# Shaping a minibinder for an iron-molybdenum cofactor biosynthesis domain

The target is a dinitrogenase iron-molybdenum cofactor biosynthesis domain-containing protein from the TACK group of archaea. Its sequence, possibly one domain of the protein, is: MRIIIPVYNEYGLNAQICDHFGRTPYFEIIDLDQNGKIIKQSTVSSPGEHFCEGIDFLLNLKPDFMIAQGMGQRVIQNFQNARIAILRTSANLVKDAIQQYTRGELVELTEGCHQTKHQ

The site combines nonpolar side chains on strands with a few helical residues and loops rich in polar and charged groups. Facing it is a 64-residue helical minibinder, which starts as: NEEELREEFLRRMRELLAQMERELRALEGGSSEEVERVFRRYYYLFKGEFLRYQREMAEAEEAQ

The predicted pose of the binder on its target:
Amino acid sequence: MRIIIPVYNEYGLNAQICDHFGRTPYFEIIDLDQNGKIIKQSTVSSPGEHFCEGIDFLLNLKPDFMIAQGMGQRVIQNFQNARIAILRTSANLVKDAIQQYTRGELVELTEGCHQTKHQ
Amino acid sequence: NEEELREEFLRRMRELLAQMERELRALEGGSSEEVERVFRRYYYLFKGEFLRYQREMAEAEEAQ
């Protein structure tokens, strides 16, 4: 499973999850095996697009899931149309969100925040 | 090809099902909350494999 998480900084598993998907400076990419063990991680810079029209570069990375604290409704729809599910986390750090994922503690994000419409 | 994608998907699904069965058997006497977390973990693993299969099939059809 490949998971992509919007983050504020380049601290890998200790990176802070960005609560503004459209403004995130970086993404953390985590590859997991079936047992939830991390087999690869990397960080990429956002290409300067930070609203719903900018997800094509993420689609090229072939994620299975996004994990995010929140996302605008248009961005949610774009991921759903691409058959990529979004899991919602309340965790602040990448490592804690991944632990929640492997413990079955996350649920799908299906409704966006109205205040994020072009952020 | 599409047949290879379908066979790989079925293989992955069988592996996940066997793994889920082992985890549920290991929870003998477990609480309902523990059982629910195991089901939720596997629900998203199955969903992820199915969504990946759908993307791969769509790509294969476009390449024809």

Every structure and every effect on binding described here is a computational prediction, with no measurement behind it. Each step changes the working design, meaning the best binder so far, and is compared with it. Residues belong to the binder unless marked as the target's.

## The loops around target E105 and Q34

Q: Step 1 is R37K. Is it favourable or unfavourable for binding?

A: Neither; it is predicted to be neutral. R37, on helix 2, only grazes target R103, G104 and E105. Lysine keeps the positive charge and settles against target E105 in a salt bridge, but this brings no evident advantage, so R37 stays.

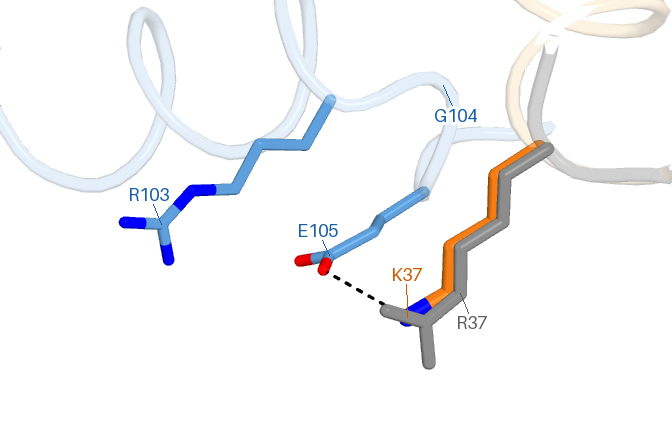
R37K beside target R103, G104 and E105, with the old side chain gray, the new one orange and target residues blue. Throughout, dashed lines are the polar contacts of just the one model drawn; the text follows the consensus of the predictions, so the two can differ.

Q: Before Q19A goes on the order sheet as step 2, does it hurt binding?

A: No, the computed effect is essentially neutral. Q19, on helix 1, hydrogen-bonds to target N35 and the backbone of target Q34, while alanine makes no lasting contact. Those bonds seem dispensable, perhaps because water can replace them. The working design keeps Q19.

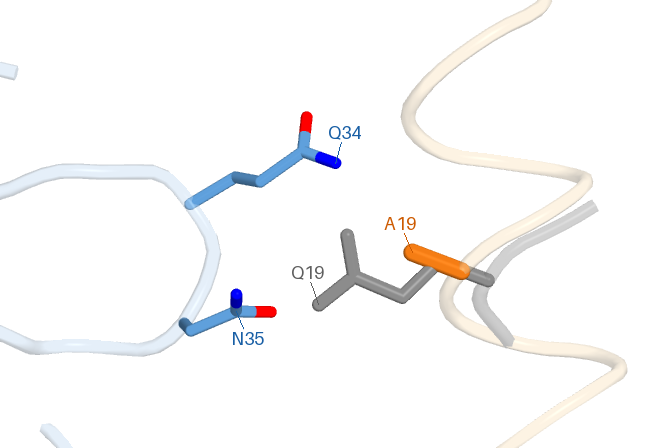
Q19A next to target Q34 and N35.

## Helix 2 and target D64 and R83

Q: In step 3, is the effect of L51E on affinity enhancing, neutral or detrimental?

A: Detrimental, as modelled. L51 rests against target R83. Glutamate might seem a natural partner for arginine, yet the variant cannot be placed reliably. Leucine probably suits the hydrocarbon stretch of that arginine's side chain, and it is retained.

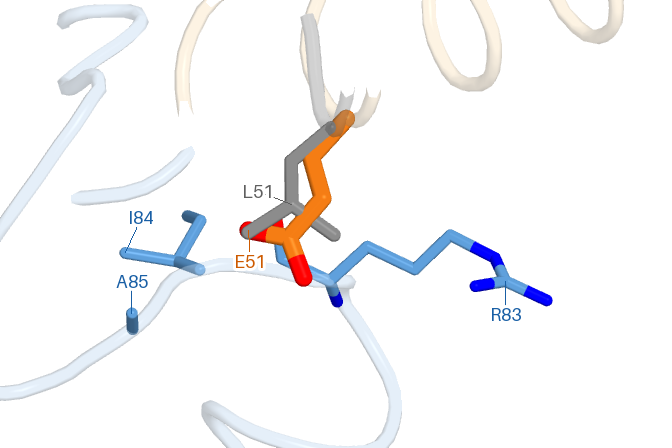
L51E with target R83, I84 and A85.

Q: Is the R55E variant of step 4 a stronger binder?

A: No, it is predicted to be much weaker. R55 forms a salt bridge with target D64, hydrogen-bonds to the backbone of target P63 and R83, and lies against the latter. Glutamate cannot donate those bonds and probably repels the aspartate. No dependable binding mode emerges, and R55 stays.

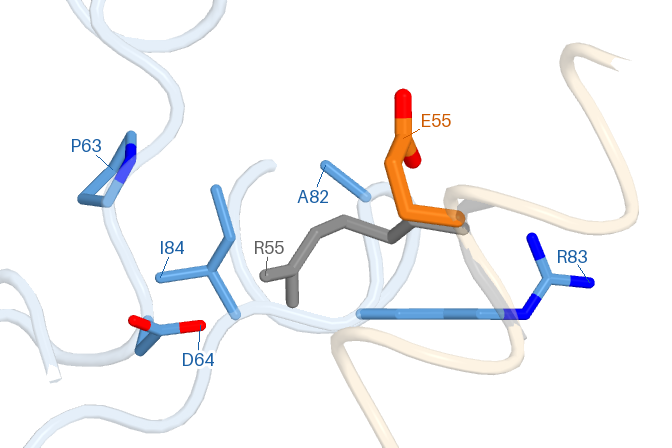
R55E laid onto the earlier design's pose, near target P63, D64 and R83.

Q: Is L16R/Y44F/R52I/R55I, step 5, harmful or helpful?

A: Very harmful, according to the prediction. L16 touches target Q34, while Y44 covers target F65, L87, V107 and E108 and hydrogen-bonds to the last one's backbone. R52 and R55 both pair with target D64. The variant has no clear placement and is dropped. Losing both arginines is a plausible cause, though the changes cannot be separated.

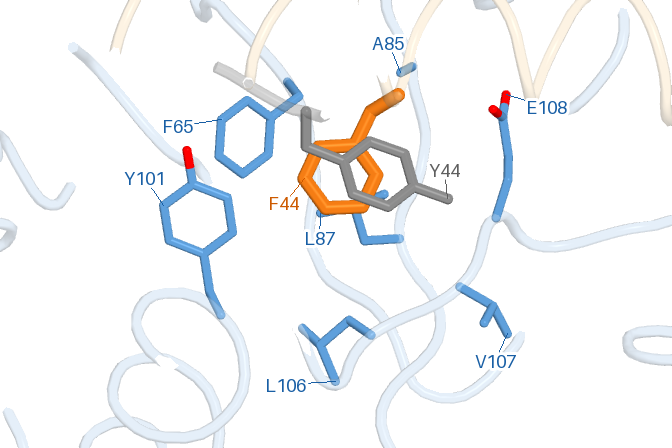
Y44F among target F65, L87, V107 and E108.

## Around target Q34 and T102, and the binder's tail

Q: Is R41Y, step 6, favourable or unfavourable for binding?

A: Favourable, by a large predicted margin. R41 on helix 2 hydrogen-bonds to the backbone of target Q34 and N35. Tyrosine bonds to the backbone of target Q34 and G36 and also packs against target Y101 and T102, probably burying more nonpolar surface. Q19 gains a further bond to target Q34. This variant becomes the working design.

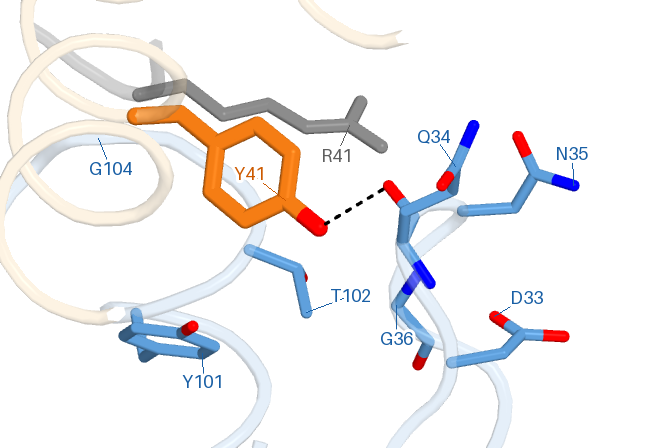
R41Y with target Q34, G36, Y101 and T102.

Q: Before ordering E15H for step 7, should we expect binding to suffer?

A: Yes, predicted binding suffers badly. E15 on helix 1 lies against target Q34, and with histidine the binder's position becomes uncertain. A rigid ring may fit less well than a flexible chain, but this modest contact hardly explains so large a loss. E15 stays.

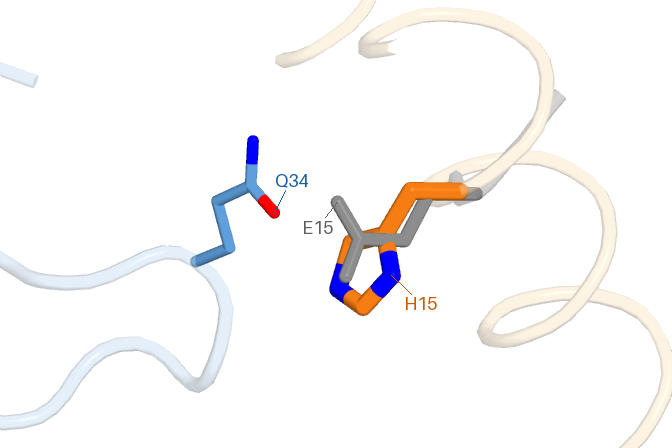
E15H beside target Q34.

Q: How does E62A, step 8, affect affinity: is it enhancing, neutral or detrimental?

A: Neutral, as computed. Near the end of helix 2, neither glutamate nor alanine keeps in contact with the target, which fits the lack of effect. The change is not carried forward.

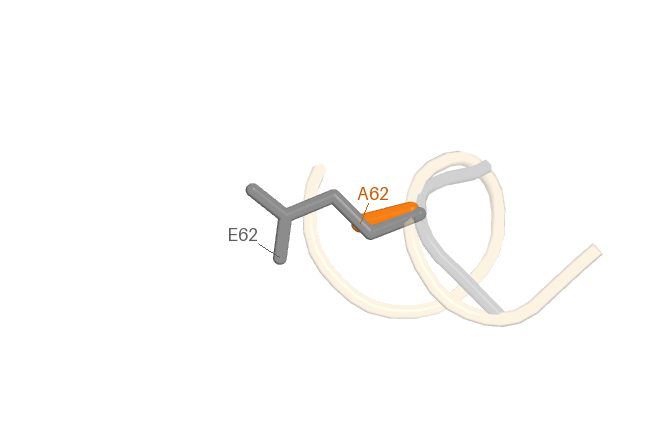
E62A, with no target residue close enough to be drawn.

## Along helix 2, across the target's strands and loops

Q: Does step 9, L16Y/Y44K/E49A/R55K, give a stronger binder?

A: No, a far weaker one is predicted, with no reliable placement, and it is set aside. The changes disturb L16's contact with target Q34 and E49's with target M1, and put a charge where Y44 meets nonpolar target F65 and L87. Lysine at 55 stays positive but lacks arginine's spread of hydrogen-bond donors. Any of these could contribute.

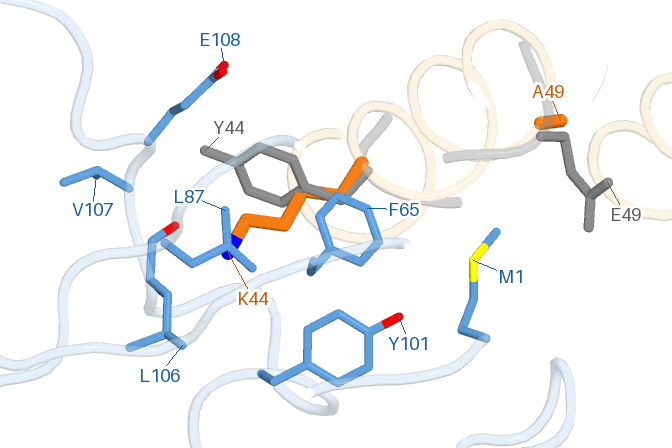
Y44K/E49A laid onto the earlier design's pose, with target M1, F65 and L87.

Q: Is step 10, Y44W/E49A/R55E/E59Q, harmful or helpful?

A: Severely harmful in the model, which finds no trustworthy complex. Tryptophan adds bulk over target F65 and L87, alanine shortens the side chain touching target M1, and E59 has no regular contact to lose. R55E, already damaging alone, may be explanation enough. None is kept.

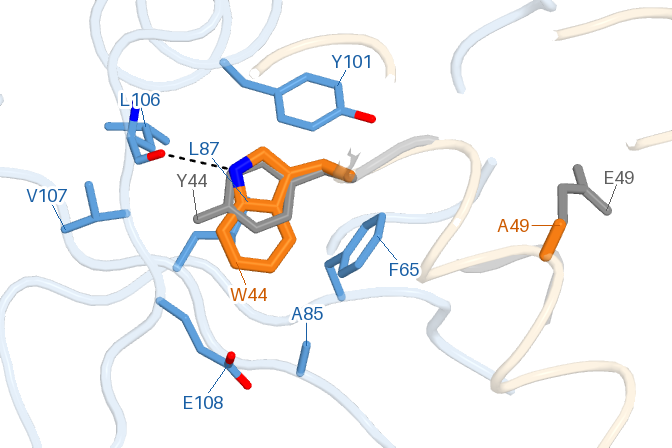
Y44W/E49A near target F65, L87 and E108.

Q: Step 11 is R52E. Is that favourable or unfavourable for binding?

A: Strongly unfavourable, by prediction. R52 forms a salt bridge with target D64, so glutamate would turn an attractive pair into two neighbouring negative charges. The variant's binding mode is unresolved, and R52 remains.

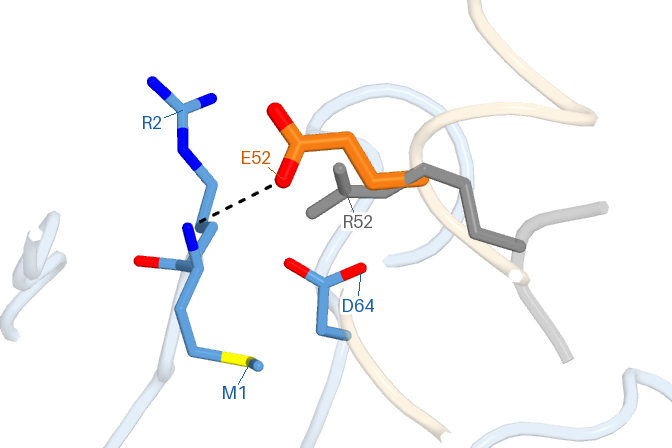
R52E with target M1, R2 and D64.

Q: Before Y41L joins the order sheet as step 12, does it hurt binding?

A: No, it is expected to be essentially neutral. Leucine gives up tyrosine's backbone bonds but packs against target T102 and G104. Elsewhere, R37 pairs with target E105, Y44 trades target V107 for target Y101, and helix 1 loses some contact with target Q34 and N35. Since both tyrosine and leucine reach target T102, packing there may matter more than hydrogen bonding. Y41 stays.

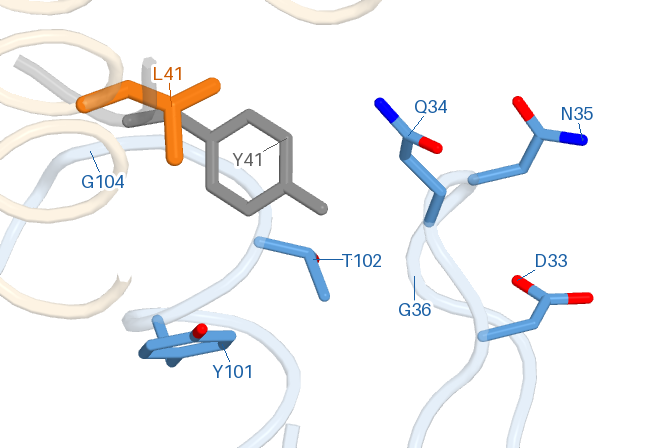
Y41L near target Q34, G36, Y101, T102 and G104.

Q: Would you class R52F, step 13, as enhancing, neutral or detrimental for affinity?

A: Highly detrimental, as modelled, with no convincing placement. Phenylalanine cannot replace the salt bridge to target D64. An uncharged replacement fails as the acidic one does, which suggests that the bridge itself matters, beyond simply avoiding repulsion. R52 is retained.

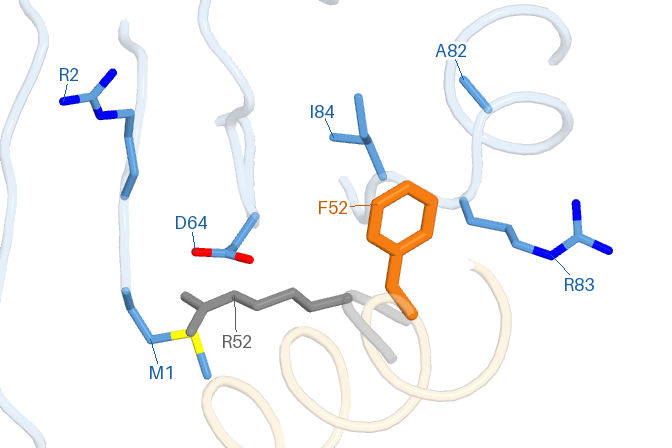
R52F laid onto the earlier design's pose, near target M1, D64 and R83.

Q: Is the step 14 variant, R37S/K47R/R55M/E59D, a stronger binder?

A: No, it is computed to be much weaker, and its position is uncertain. R37 and E59 have little contact to lose, and arginine at 47 keeps the charge that pairs with target E108. Suspicion falls on methionine, which cannot make R55's polar contacts, although that change is not tested alone. The set is discarded.

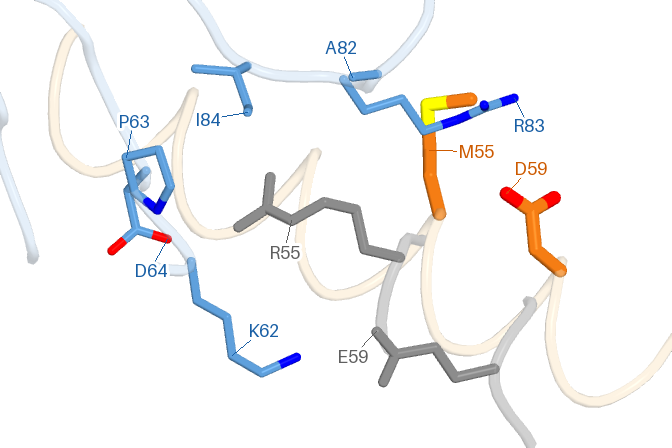
R55M/E59D laid onto the earlier design's pose, with target P63, D64 and R83.

Q: Is E15T/G48W/E49W/R55L, step 15, harmful or helpful?

A: Very harmful, the prediction suggests, and no reliable complex results. G48 just brushes target M1, D64 and F65, and E49 touches target M1, so two tryptophans may crowd this patch. E15's contact with target Q34 and R55's polar bonds are also at stake, leaving the cause open. The working design is unchanged.

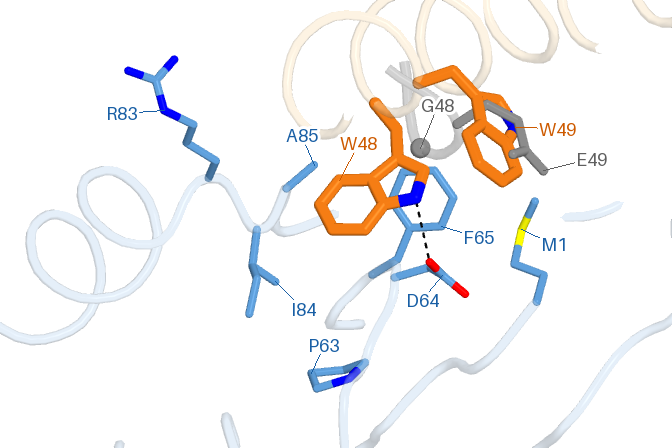
G48W/E49W beside target M1, D64 and F65.

## Both helices, from target Q34 to target E105

Q: Is step 16, L16A/Q19M/Y44I/E49Y, favourable or unfavourable for binding?

A: Favourable, as predicted. A16 only skims target Q34, where leucine packs, and M19 lies against target Q34 and N35 without glutamine's hydrogen bonds. I44 gives up tyrosine's contacts with target V107 and E108 but still covers nonpolar target F65 and L87. Y49 keeps the contact with target M1 and adds target Q34.

Nearby, E15 gains a hydrogen bond to target Q34, R40 packs against target V107 and K47 against target E108, while Y41 loses its bond to target G36. Better overall packing may explain the gain, but no single change can claim it. All four enter the working design.

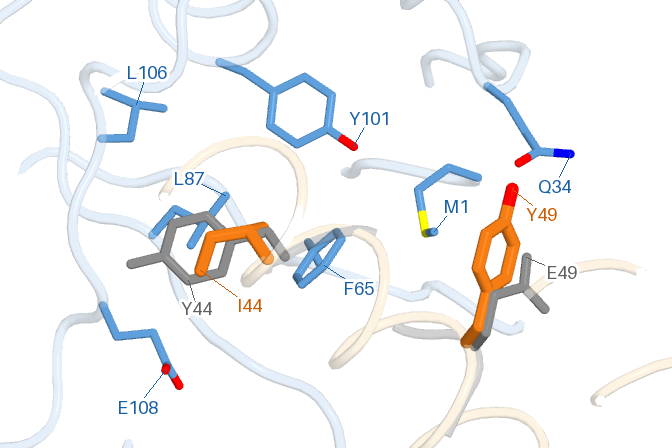
Y44I/E49Y with target M1, Q34, F65 and L87.

Q: Before E4A/A16L/R37K/Y43R is ordered as step 17, does it hurt binding?

A: Yes, modelled binding suffers greatly. Positions 4 and 43 have no lasting target contact before or after, and leucine at 16 loses alanine's faint touch on target Q34. R37 now packs against target G104 and E105, whereas lysine merely grazes target R103 and E105. R40 leaves target V107, though Y41 regains its bond to target G36 and I44 reaches target Y101. These small shifts do not explain so large a loss. The set is rejected.

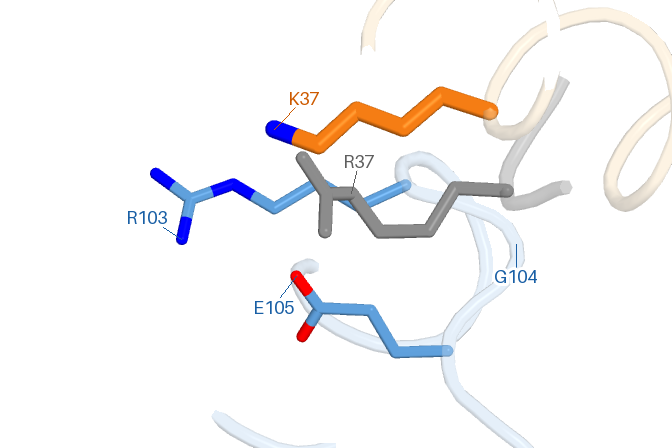
R37K near target R103, G104 and E105.

Q: In step 18, is E15Q/R37K/Y49E/Q54M enhancing, neutral or detrimental for affinity?

A: Neutral, by computation. Q15 preserves the hydrogen bond to target Q34, and K37 trades packing against target G104 for a salt bridge with target E105. E49 still touches target M1 and hydrogen-bonds to target Q34 in place of packing there. M54, like glutamine, rests on target R83. L45 and the backbone of R12 also reach target Q34. Most partners are thus preserved, and the working design stays as it is.

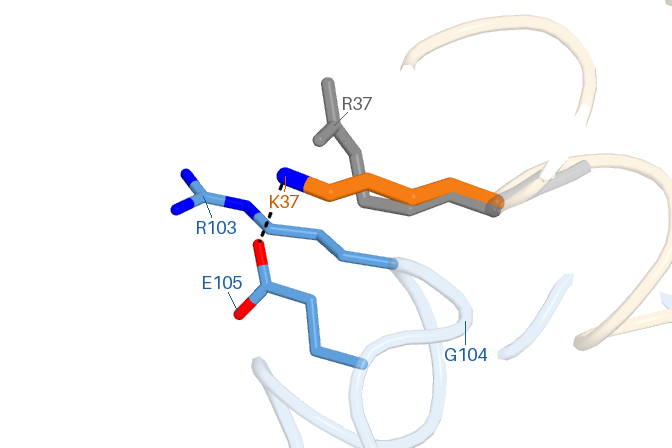
R37K alongside target R103, G104 and E105.

Q: Is the E15T variant of step 19 a stronger binder?

A: No, it is predicted to be weaker. E15 hydrogen-bonds to target Q34, which the shorter, branched threonine scarcely reaches. Together with the histidine and glutamine variants, this suggests that the position suits a fairly long, flexible side chain with a polar tip. E15 is kept.

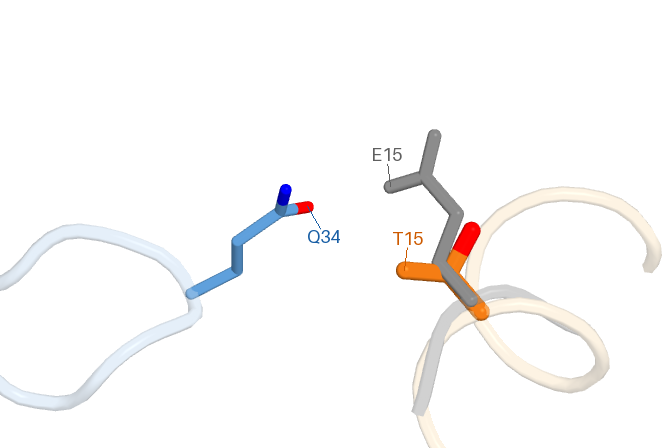
E15T beside target Q34.

## The whole interface

The best design overall is that of step 16, which carries L16A/Q19M/R41Y/Y44I/E49Y and is predicted to bind far better than the start, with a confidently modelled interface. Its sequence is: NEEELREEFLRRMREALAMMERELRALEGGSSEEVERVFRYYYILFKGYFLRYQREMAEAEEAQ

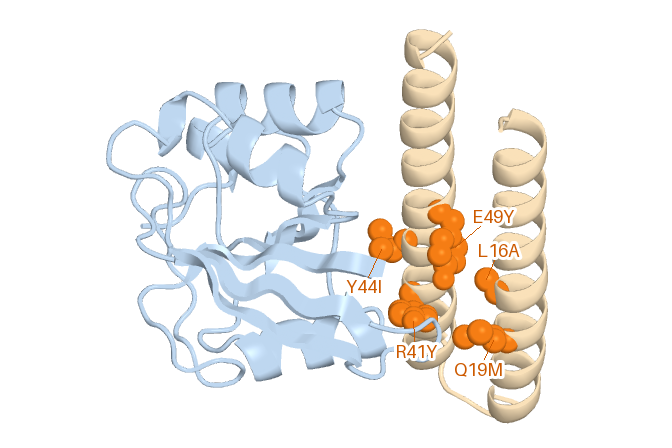
The final complex, with the target pale blue, the binder pale orange and side chains that differ from the start as orange spheres.

The predictions favour arginines at binder positions 52 and 55, both facing target D64, with R55 also bonding to the neighbouring target backbone. Every variant replacing either fares far worse, although at 55 only glutamate is tried alone. Beside them, leucine is preferred to glutamate at 51, against target R83.

They also favour a side chain at 41 that packs against target T102, either tyrosine or leucine, and nonpolar cover at 44 over target F65 and L87. Isoleucine serves there, with the caveat that its support comes jointly with A16, M19 and Y49. At 15, glutamate suits target Q34, and glutamine appears tolerable in combination.

The changes to avoid are acids at 51, 52 or 55, loss of either key arginine, and histidine or threonine at 15. Little is predicted to come from adding a salt bridge at 37 or trimming the side chain at 62.